A tryptophan in a surface loop is the most distinctive residue of this site on the target, a C40 family peptidase from Pectinatus (possibly a single domain of it). The binder is a helical miniprotein of 88 residues. Every structure and outcome here is computed, and none comes from measurement.

Target sequence: MQYDDLIGIPFKDGGRDKTGLDCWGLAKEIYYRKGIDLPEFNISAMATNRITDALTKNKPLWKKLNKPEEYALVVIKLVCGGWADHVGVCIDNNKFIHAYRRTGVVIDRLPKWQSHIAGFYVPGWLR

Starting binder: NKFEKALKRDGPGIRRVFKMINFARSFEPLAKEDPAFRKGFEKLFRGLSRETLEVLKEIFEEAIRKNPENAWVVEVALEILEKVLKEQ

Predicted complex (target, then binder):
Amino acid sequence: MQYDDLIGIPFKDGGRDKTGLDCWGLAKEIYYRKGIDLPEFNISAMATNRITDALTKNKPLWKKLNKPEEYALVVIKLVCGGWADHVGVCIDNNKFIHAYRRTGVVIDRLPKWQSHIAGFYVPGWLR
Amino acid sequence: NKFEKALKRDGPGIRRVFKMINFARSFEPLAKEDPAFRKGFEKLFRGLSRETLEVLKEIFEEAIRKNPENAWVVEVALEILEKVLKEQ
């Protein structure tokens, strides 16, 4: 399987390596394998002006899709009625891989999560 | 400095605010159509001390001034932060 080496890595908030991944860390790894650098969200203690630059620097332009496809991000609301705060990466039209707090890195099914899905997105900045 | 003091006081909450800003900036069309993002900012700000909110206000104001054309999410966050400050 394409992502066998990632399955079972534990969830770790801010995690970016084999000892633990969070949801964005997993997406970054998968996109890195495709040759695409996704932006980093971690904030370190630093001078105020570096933080202010980070808050408004150019952002990647994501394109919303009507349906899932391989490599698309699935954007998820972990809590119904809450805000979208989680992502996974689609493997096909029916499955996605994500680093989920309760399970670590697993393959999961899109229909199971349908009521939590806020949308599907792909990189749009290639134009 | 003031931001270091804020991190010692309210570090986890500050990190959640910045994560929410970055997430909303990455998926700005979703953030524009879903009122839950505004409610989320309000919830996070209400969990922070007044001193921390004042530090974040300065940071947001400077960020908007530096690059106003990429500042929509930060402007929304600032609007809500100011609402929370008035209520304290």

Each variant is made from the working design, meaning the best so far, and compared with it. Mutated residues always belong to the binder, and the residues they contact belong to the target.

## Variant 1

Phenylalanine goes in place of Ala36, isoleucine in place of Phe37 and tyrosine in place of Lys66. Ala36 and Phe37 rest against target Trp83, while Lys66 hydrogen-bonds to Asn49 and Thr52 and pairs with Asp53. The working design is predicted to remain much the better binder. No reliable complex emerges, so the cause is unresolved.

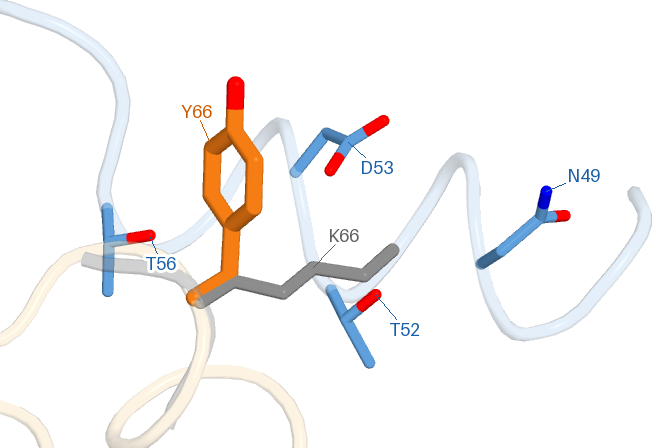
Tyrosine in place of Lys66, overlaid on the earlier pose, with the old side chain gray, the new orange, and target Asn49, Thr52, Asp53 and Thr56 blue. The close-ups each come from a single predicted structure, whose polar contacts are dashed; the discussion ignores those that don't recur across predictions.

## Variant 2

This variant has glycine in place of Ala24, which lacks steady contacts, glutamate in place of Lys66, Asp53's partner, and aspartate in place of Asn67, which hydrogen-bonds to the Thr56 backbone. The modelled complex is about equally stable, and nothing is adopted. Glu66 pairs with target Arg50, perhaps offsetting repulsion from Asp53 and the lost backbone bond.

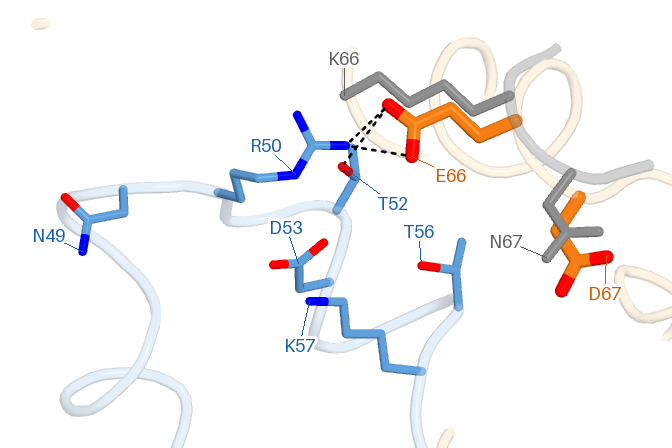
Glutamate in place of Lys66 and aspartate in place of Asn67, near target Arg50, Asp53 and Thr56.

## Variant 3

Aspartate stands in place of Glu28, glutamine in place of Leu30 and glycine in place of Ala63. Glu28 has no steady partner, Leu30 touches target Ala118, and Ala63 meets Thr52, Leu55 and Thr56. Affinity is expected to fall sharply. No dependable pose results; lost nonpolar surface and a helix loosened by glycine are possible causes.

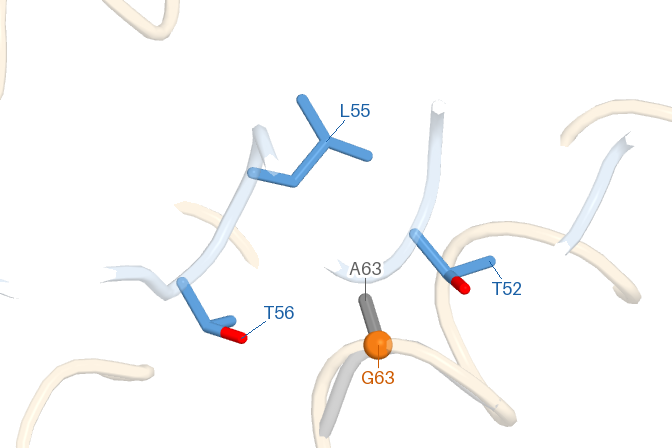
Glycine in place of Ala63, overlaid on the earlier pose beside target Thr52, Leu55 and Thr56.

## Variant 4

The mutations are proline in place of Phe27, arginine in place of Lys66 and tyrosine in place of Asn70. Phe27 sits among target Trp62, Leu73, Val75, Val87 and Tyr121, Lys66 pairs with Asp53, and Asn70 bonds to Thr56 and Asn58. The variant loses heavily on predicted binding. Its placement is uncertain, but proline probably cannot cover that hydrophobic patch.

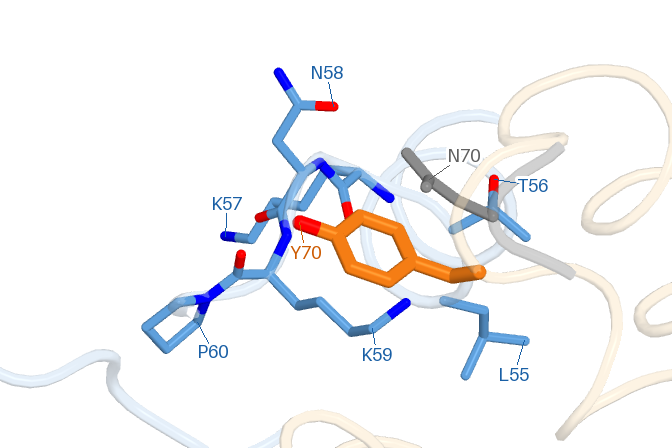
Tyrosine in place of Asn70, overlaid on the earlier pose beside target Thr56 and Asn58.

## Variant 5

Arginine goes in place of Lys19, tyrosine in place of Ala36 and asparagine in place of Lys66. The originals contact target Asp13, Trp83 and Asp53, respectively. The computed interaction is weakened. Arg19 keeps its salt bridge, but Tyr36 lies on Gly81 and Gly82, and Asn66 only grazes Thr52 and Asp53; either change could be responsible.

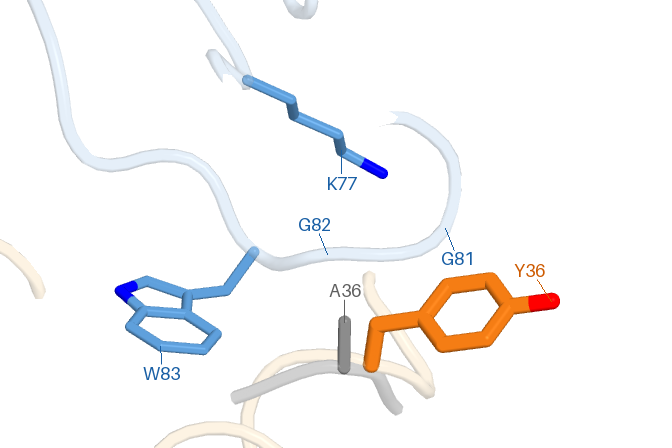
Tyrosine in place of Ala36, near target Gly81, Gly82 and Trp83.

## Variant 6

This variant has aspartate in place of the unengaged Glu28, glutamate in place of Asp34, which pairs with target Lys77, and lysine in place of Asn67, which bonds to Thr56. The working design stays far ahead as a predicted binder. Without a trustworthy pose, disruption of these polar contacts remains conjecture.

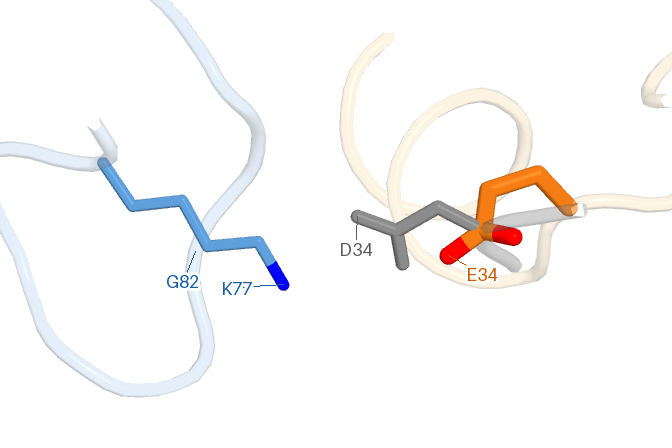
Glutamate in place of Asp34, overlaid on the earlier pose beside target Lys77 and Gly82.

## Variant 7

Tyrosine stands in place of the unengaged Glu28, and glycine in place of Val74, which touches target Leu55 from the fifth helix. The predicted complex is about as stable, and the working design is unchanged. Neither new residue makes steady contact, suggesting that Val74 contributes little.

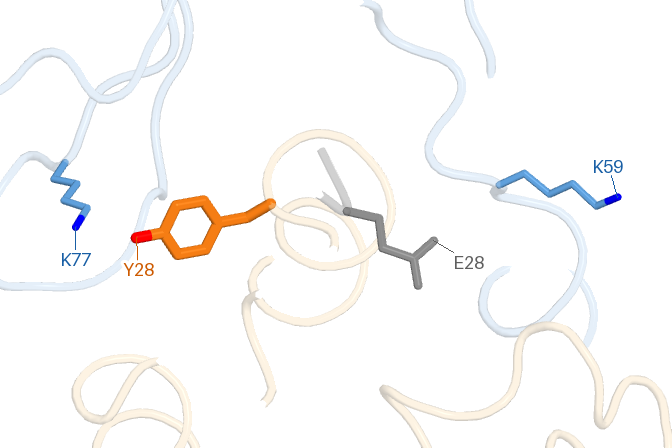
Tyrosine in place of Glu28, with target Lys59 and Lys77.

## Variant 8

The first helix takes histidine in place of Phe3, lysine in place of Phe18 and glutamate in place of Arg25. Phe3 touches target Ile51, Phe18 covers Ile43, Ile51 and Leu55, and Arg25 bonds to the Leu55 and Lys57 backbones. Predicted affinity drops steeply. No credible pose is found, though burying a charge at position 18 is plausibly costly.

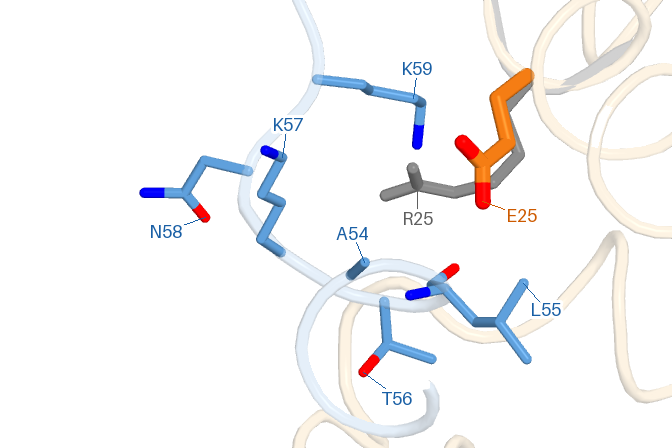
Glutamate in place of Arg25, overlaid on the earlier pose beside target Leu55 and Lys57.

## Variant 9

Leucine goes in place of Phe27, serine in place of Phe37 and aspartate in place of Asn67. The originals contact the target's Trp62 patch, Trp83 loop and Thr56, respectively. The variant loses by a wide margin on modelled binding. Leu27 misses Leu73 and Val87, and Ser37 scarcely reaches Trp83. Since variant 2 tolerates Asp67, the missing rings probably matter most.

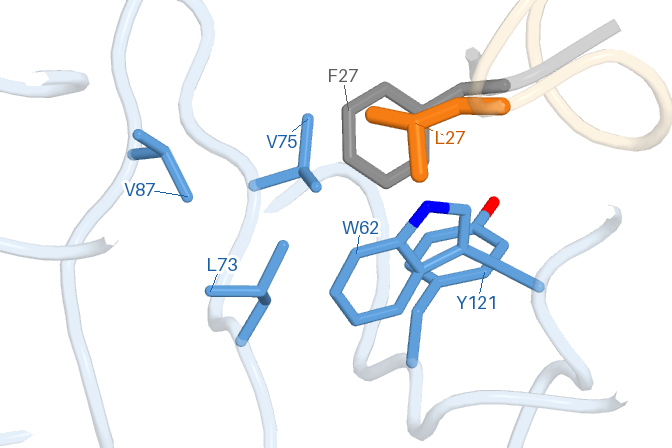
Leucine in place of Phe27, with target Trp62, Leu73, Val75, Val87 and Tyr121.

## Variant 10

This variant has isoleucine in place of both Leu7 and Phe37, and histidine in place of Phe18. Leu7 lacks steady contacts, Phe37 meets target Trp83 and Ala84, and Phe18 covers Ile43, Ile51 and Leu55. The predicted interaction is greatly weakened. The pose is unresolved, but the result again suggests that one or both phenylalanines are needed.

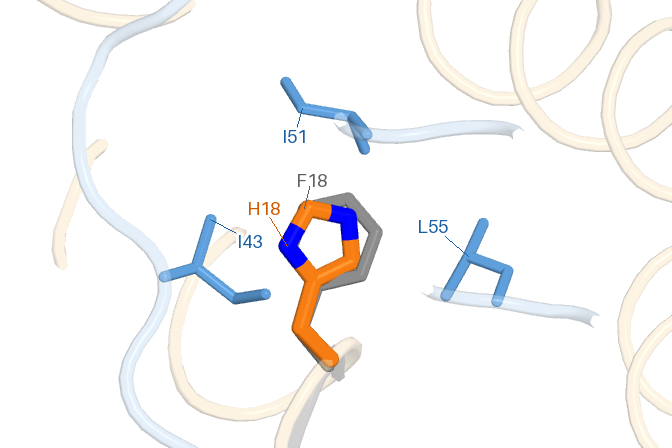
Histidine in place of Phe18, overlaid on the earlier pose beside target Ile43, Ile51 and Leu55.

## Variant 11

Histidine stands in place of Met20, which leans on target Trp83, and glutamine in place of Asn70, which bonds to Thr56 and Asn58. The variant is predicted to outperform the working design, and replaces it. His20 still touches Trp83, while the longer Gln70 reaches the Lys59 backbone. These contacts do not clearly explain the gain.

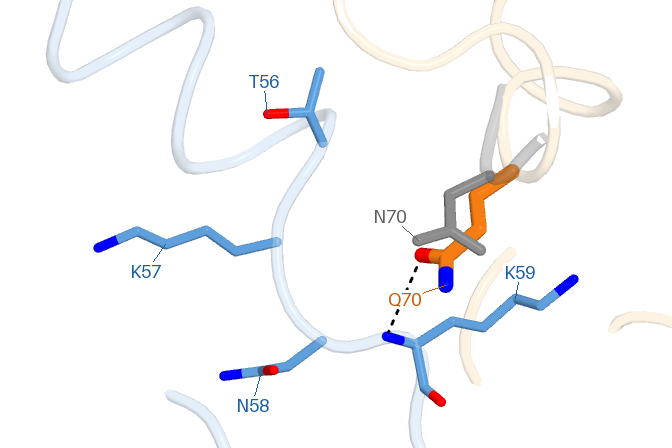
Glutamine in place of Asn70, near target Thr56, Asn58 and Lys59.

## Variant 12

Leucine goes in place of Ser26, valine in place of Leu30 and asparagine in place of Gln70. Ser26 only brushes target Phe41, Pro60 and Trp62, Leu30 touches Ala118, and Gln70 bonds to Lys59. The modelled complex is more stable, and all three mutations carry forward. Leu26 nestles against Trp24, Phe41 and Pro60, Val30 meets Val75 and Tyr121, and Asn70 regains Asn58. Added hydrophobic burial is a likely reason, although no mutation is isolated.

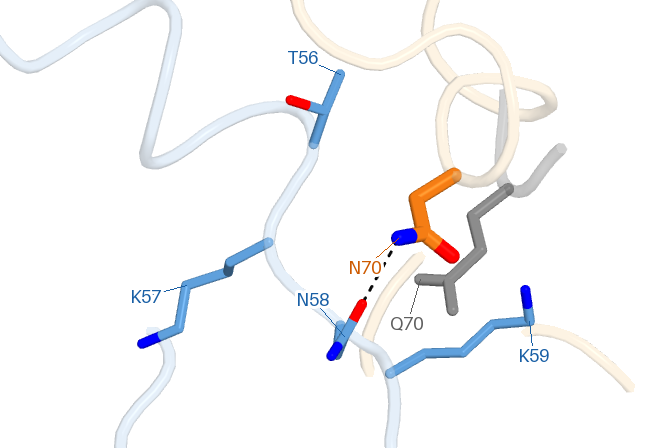
Asparagine in place of Gln70, near target Thr56, Asn58 and Lys59.

## Variant 13

This variant has arginine in place of both Leu26 and Lys66, and glutamine in place of Ala36. Leu26 contacts target Trp24, Phe41 and Pro60, Lys66 engages Thr52 and Asp53, and Ala36 touches Gly82 and Trp83. Affinity is expected to decrease greatly. No reliable pose is available, but a charge at position 26 may suit its nonpolar surroundings poorly.

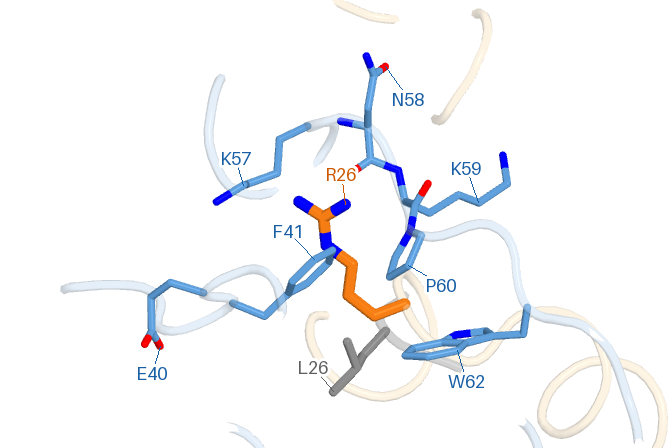
Arginine in place of Leu26, overlaid on the earlier pose beside target Phe41, Pro60 and Trp62.

## Variant 14

Phenylalanine stands in place of His20, glutamine in place of Arg25 and aspartate in place of Asn70. His20 touches target Trp83, Arg25 bonds to the Ala54, Leu55 and Lys57 backbones, and Asn70 to Asn58. The variant loses on predicted binding. Phe20 keeps Trp83, Gln25 retains only Leu55, and Asp70 gives up Asn58. Lost hydrogen bonding may contribute, but no single position can be blamed.

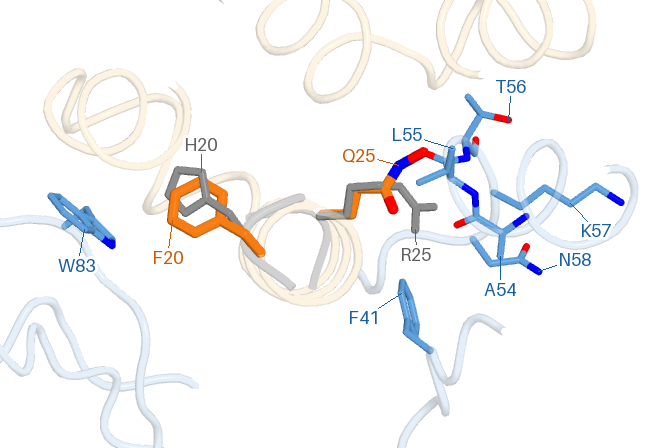
Glutamine in place of Arg25 and phenylalanine in place of His20, with target Leu55, Lys57 and Trp83.

## Variant 15

Glutamate goes in place of Arg25, tyrosine in place of Ile59 and aspartate in place of Glu62. Arg25 holds the target backbone around Leu55, while Ile59 skims Thr52 and Glu62 rests on it. The computed interaction is roughly preserved, and nothing is adopted. Glu25 touches only Phe41, Tyr59 meets Thr52, and Asp62 disengages. Arginine's bonds appear dispensable, unless the tyrosine compensates.

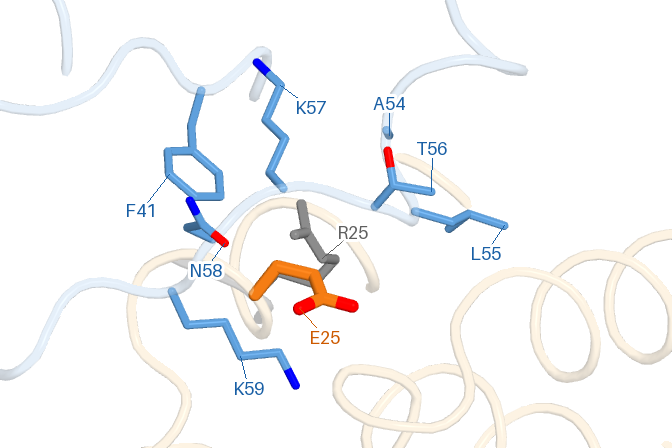
Glutamate in place of Arg25, with target Phe41, Leu55 and Lys57.

## Variant 16

The mutations are methionine in place of His20, glutamine in place of Glu33 and serine in place of Asn70. His20 touches target Trp83, Glu33 pairs with Lys64, and Asn70 contacts Thr56 and Asn58. The working design is outperformed in predicted binding, and this variant succeeds it. Met20 keeps Trp83, Gln33 loses the salt bridge, and Ser70 bonds to the Lys59 backbone. Binder Arg15 and Phe18 gain target Met46, so a reseated first helix may contribute.

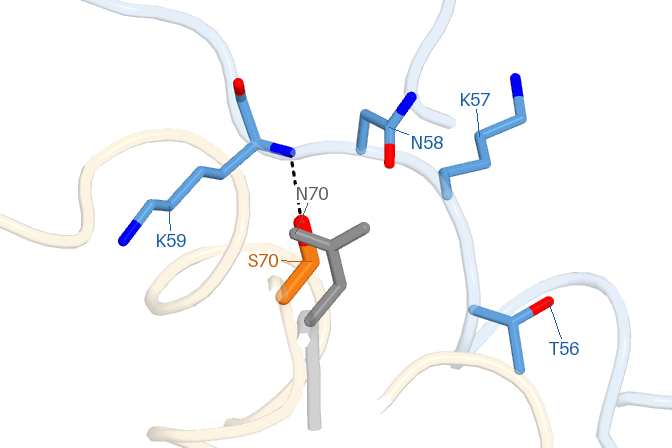
Serine in place of Asn70, near target Asn58 and Lys59.

## Variant 17

Phenylalanine stands in place of Glu28, now paired with target Lys59, and aspartate in place of Ala63, which abuts Thr52 and Leu55. The modelled complex is far less stable. Phe28 touches Lys59 without a salt bridge, and Asp63 presses a charge against Leu55. Either could be costly, and the Met46 contacts of binder Arg15 and Phe18 also disappear.

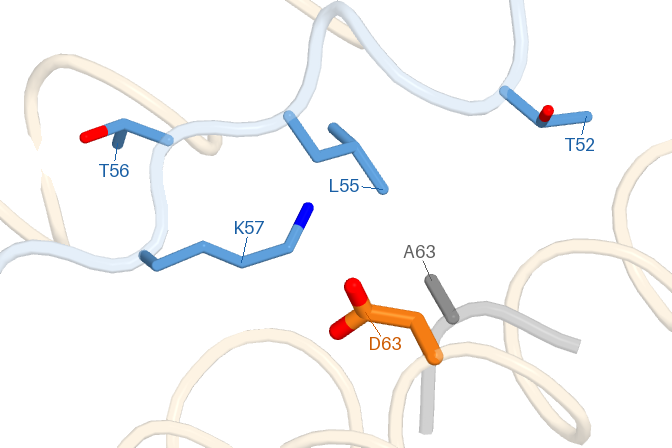
Aspartate in place of Ala63, near target Thr52 and Leu55.

## Variant 18

Proline goes in place of Phe3, alanine in place of Arg15 and lysine in place of Ile59. Phe3 and Ile59 touch target Ile51, and Arg15 lies against Met46. Predicted affinity decreases. Pro3 and Ala15 make no steady contact, and binder Lys59 hardly reaches the target, so lost packing is the probable cause.

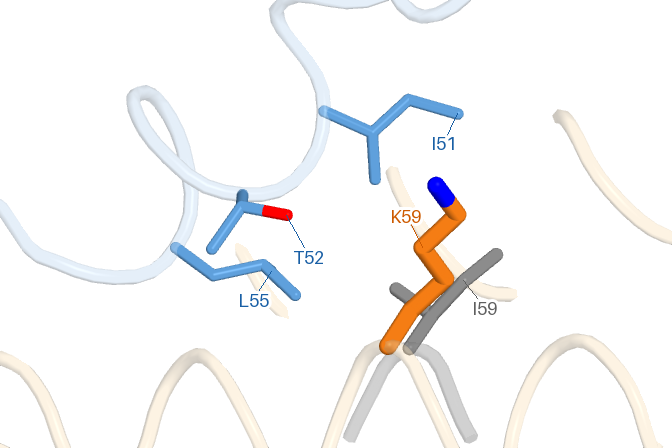
Lysine in place of Ile59, with target Ile51, Thr52 and Leu55.

## The final design and the target's preferences

Variant 16 is the best overall and is predicted to bind far better than the starting design. It carries leucine in place of Ser26, valine in place of Leu30, glutamine in place of Glu33 and serine in place of Asn70.

Final binder: NKFEKALKRDGPGIRRVFKMINFARLFEPVAKQDPAFRKGFEKLFRGLSRETLEVLKEIFEEAIRKNPESAWVVEVALEILEKVLKEQ

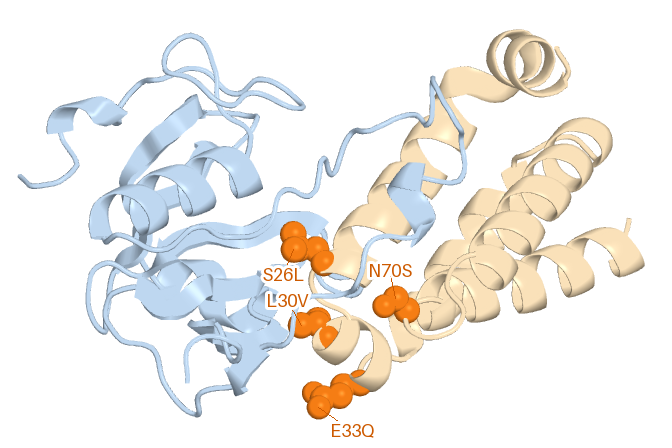
The final complex, with the target pale blue, the binder pale orange and side chains that differ from the start as orange spheres.

The predictions favor a hydrophobic center: binder Phe18 against target Met46 and Leu55, Leu26 against Trp24 and Phe41, and Phe27, Val30 and the never-mutated Phe23 around Val75. They also favor keeping Phe37, although it lacks steady target contact in the final model. At the rim, they favor a small Ala63 against target Thr52 and Leu55, an acidic Asp34 by Lys77, and neutral hydrogen-bonding side chains at binder position 70.

Because mutations come in groups, these assignments are inferences. Binder Arg25, Val74 and the Glu33 salt bridge appear replaceable. The predictions disfavor removing the aromatic rings at binder positions 18, 27 and 37, and placing charge against the target's nonpolar surface from positions 18, 26 or 63.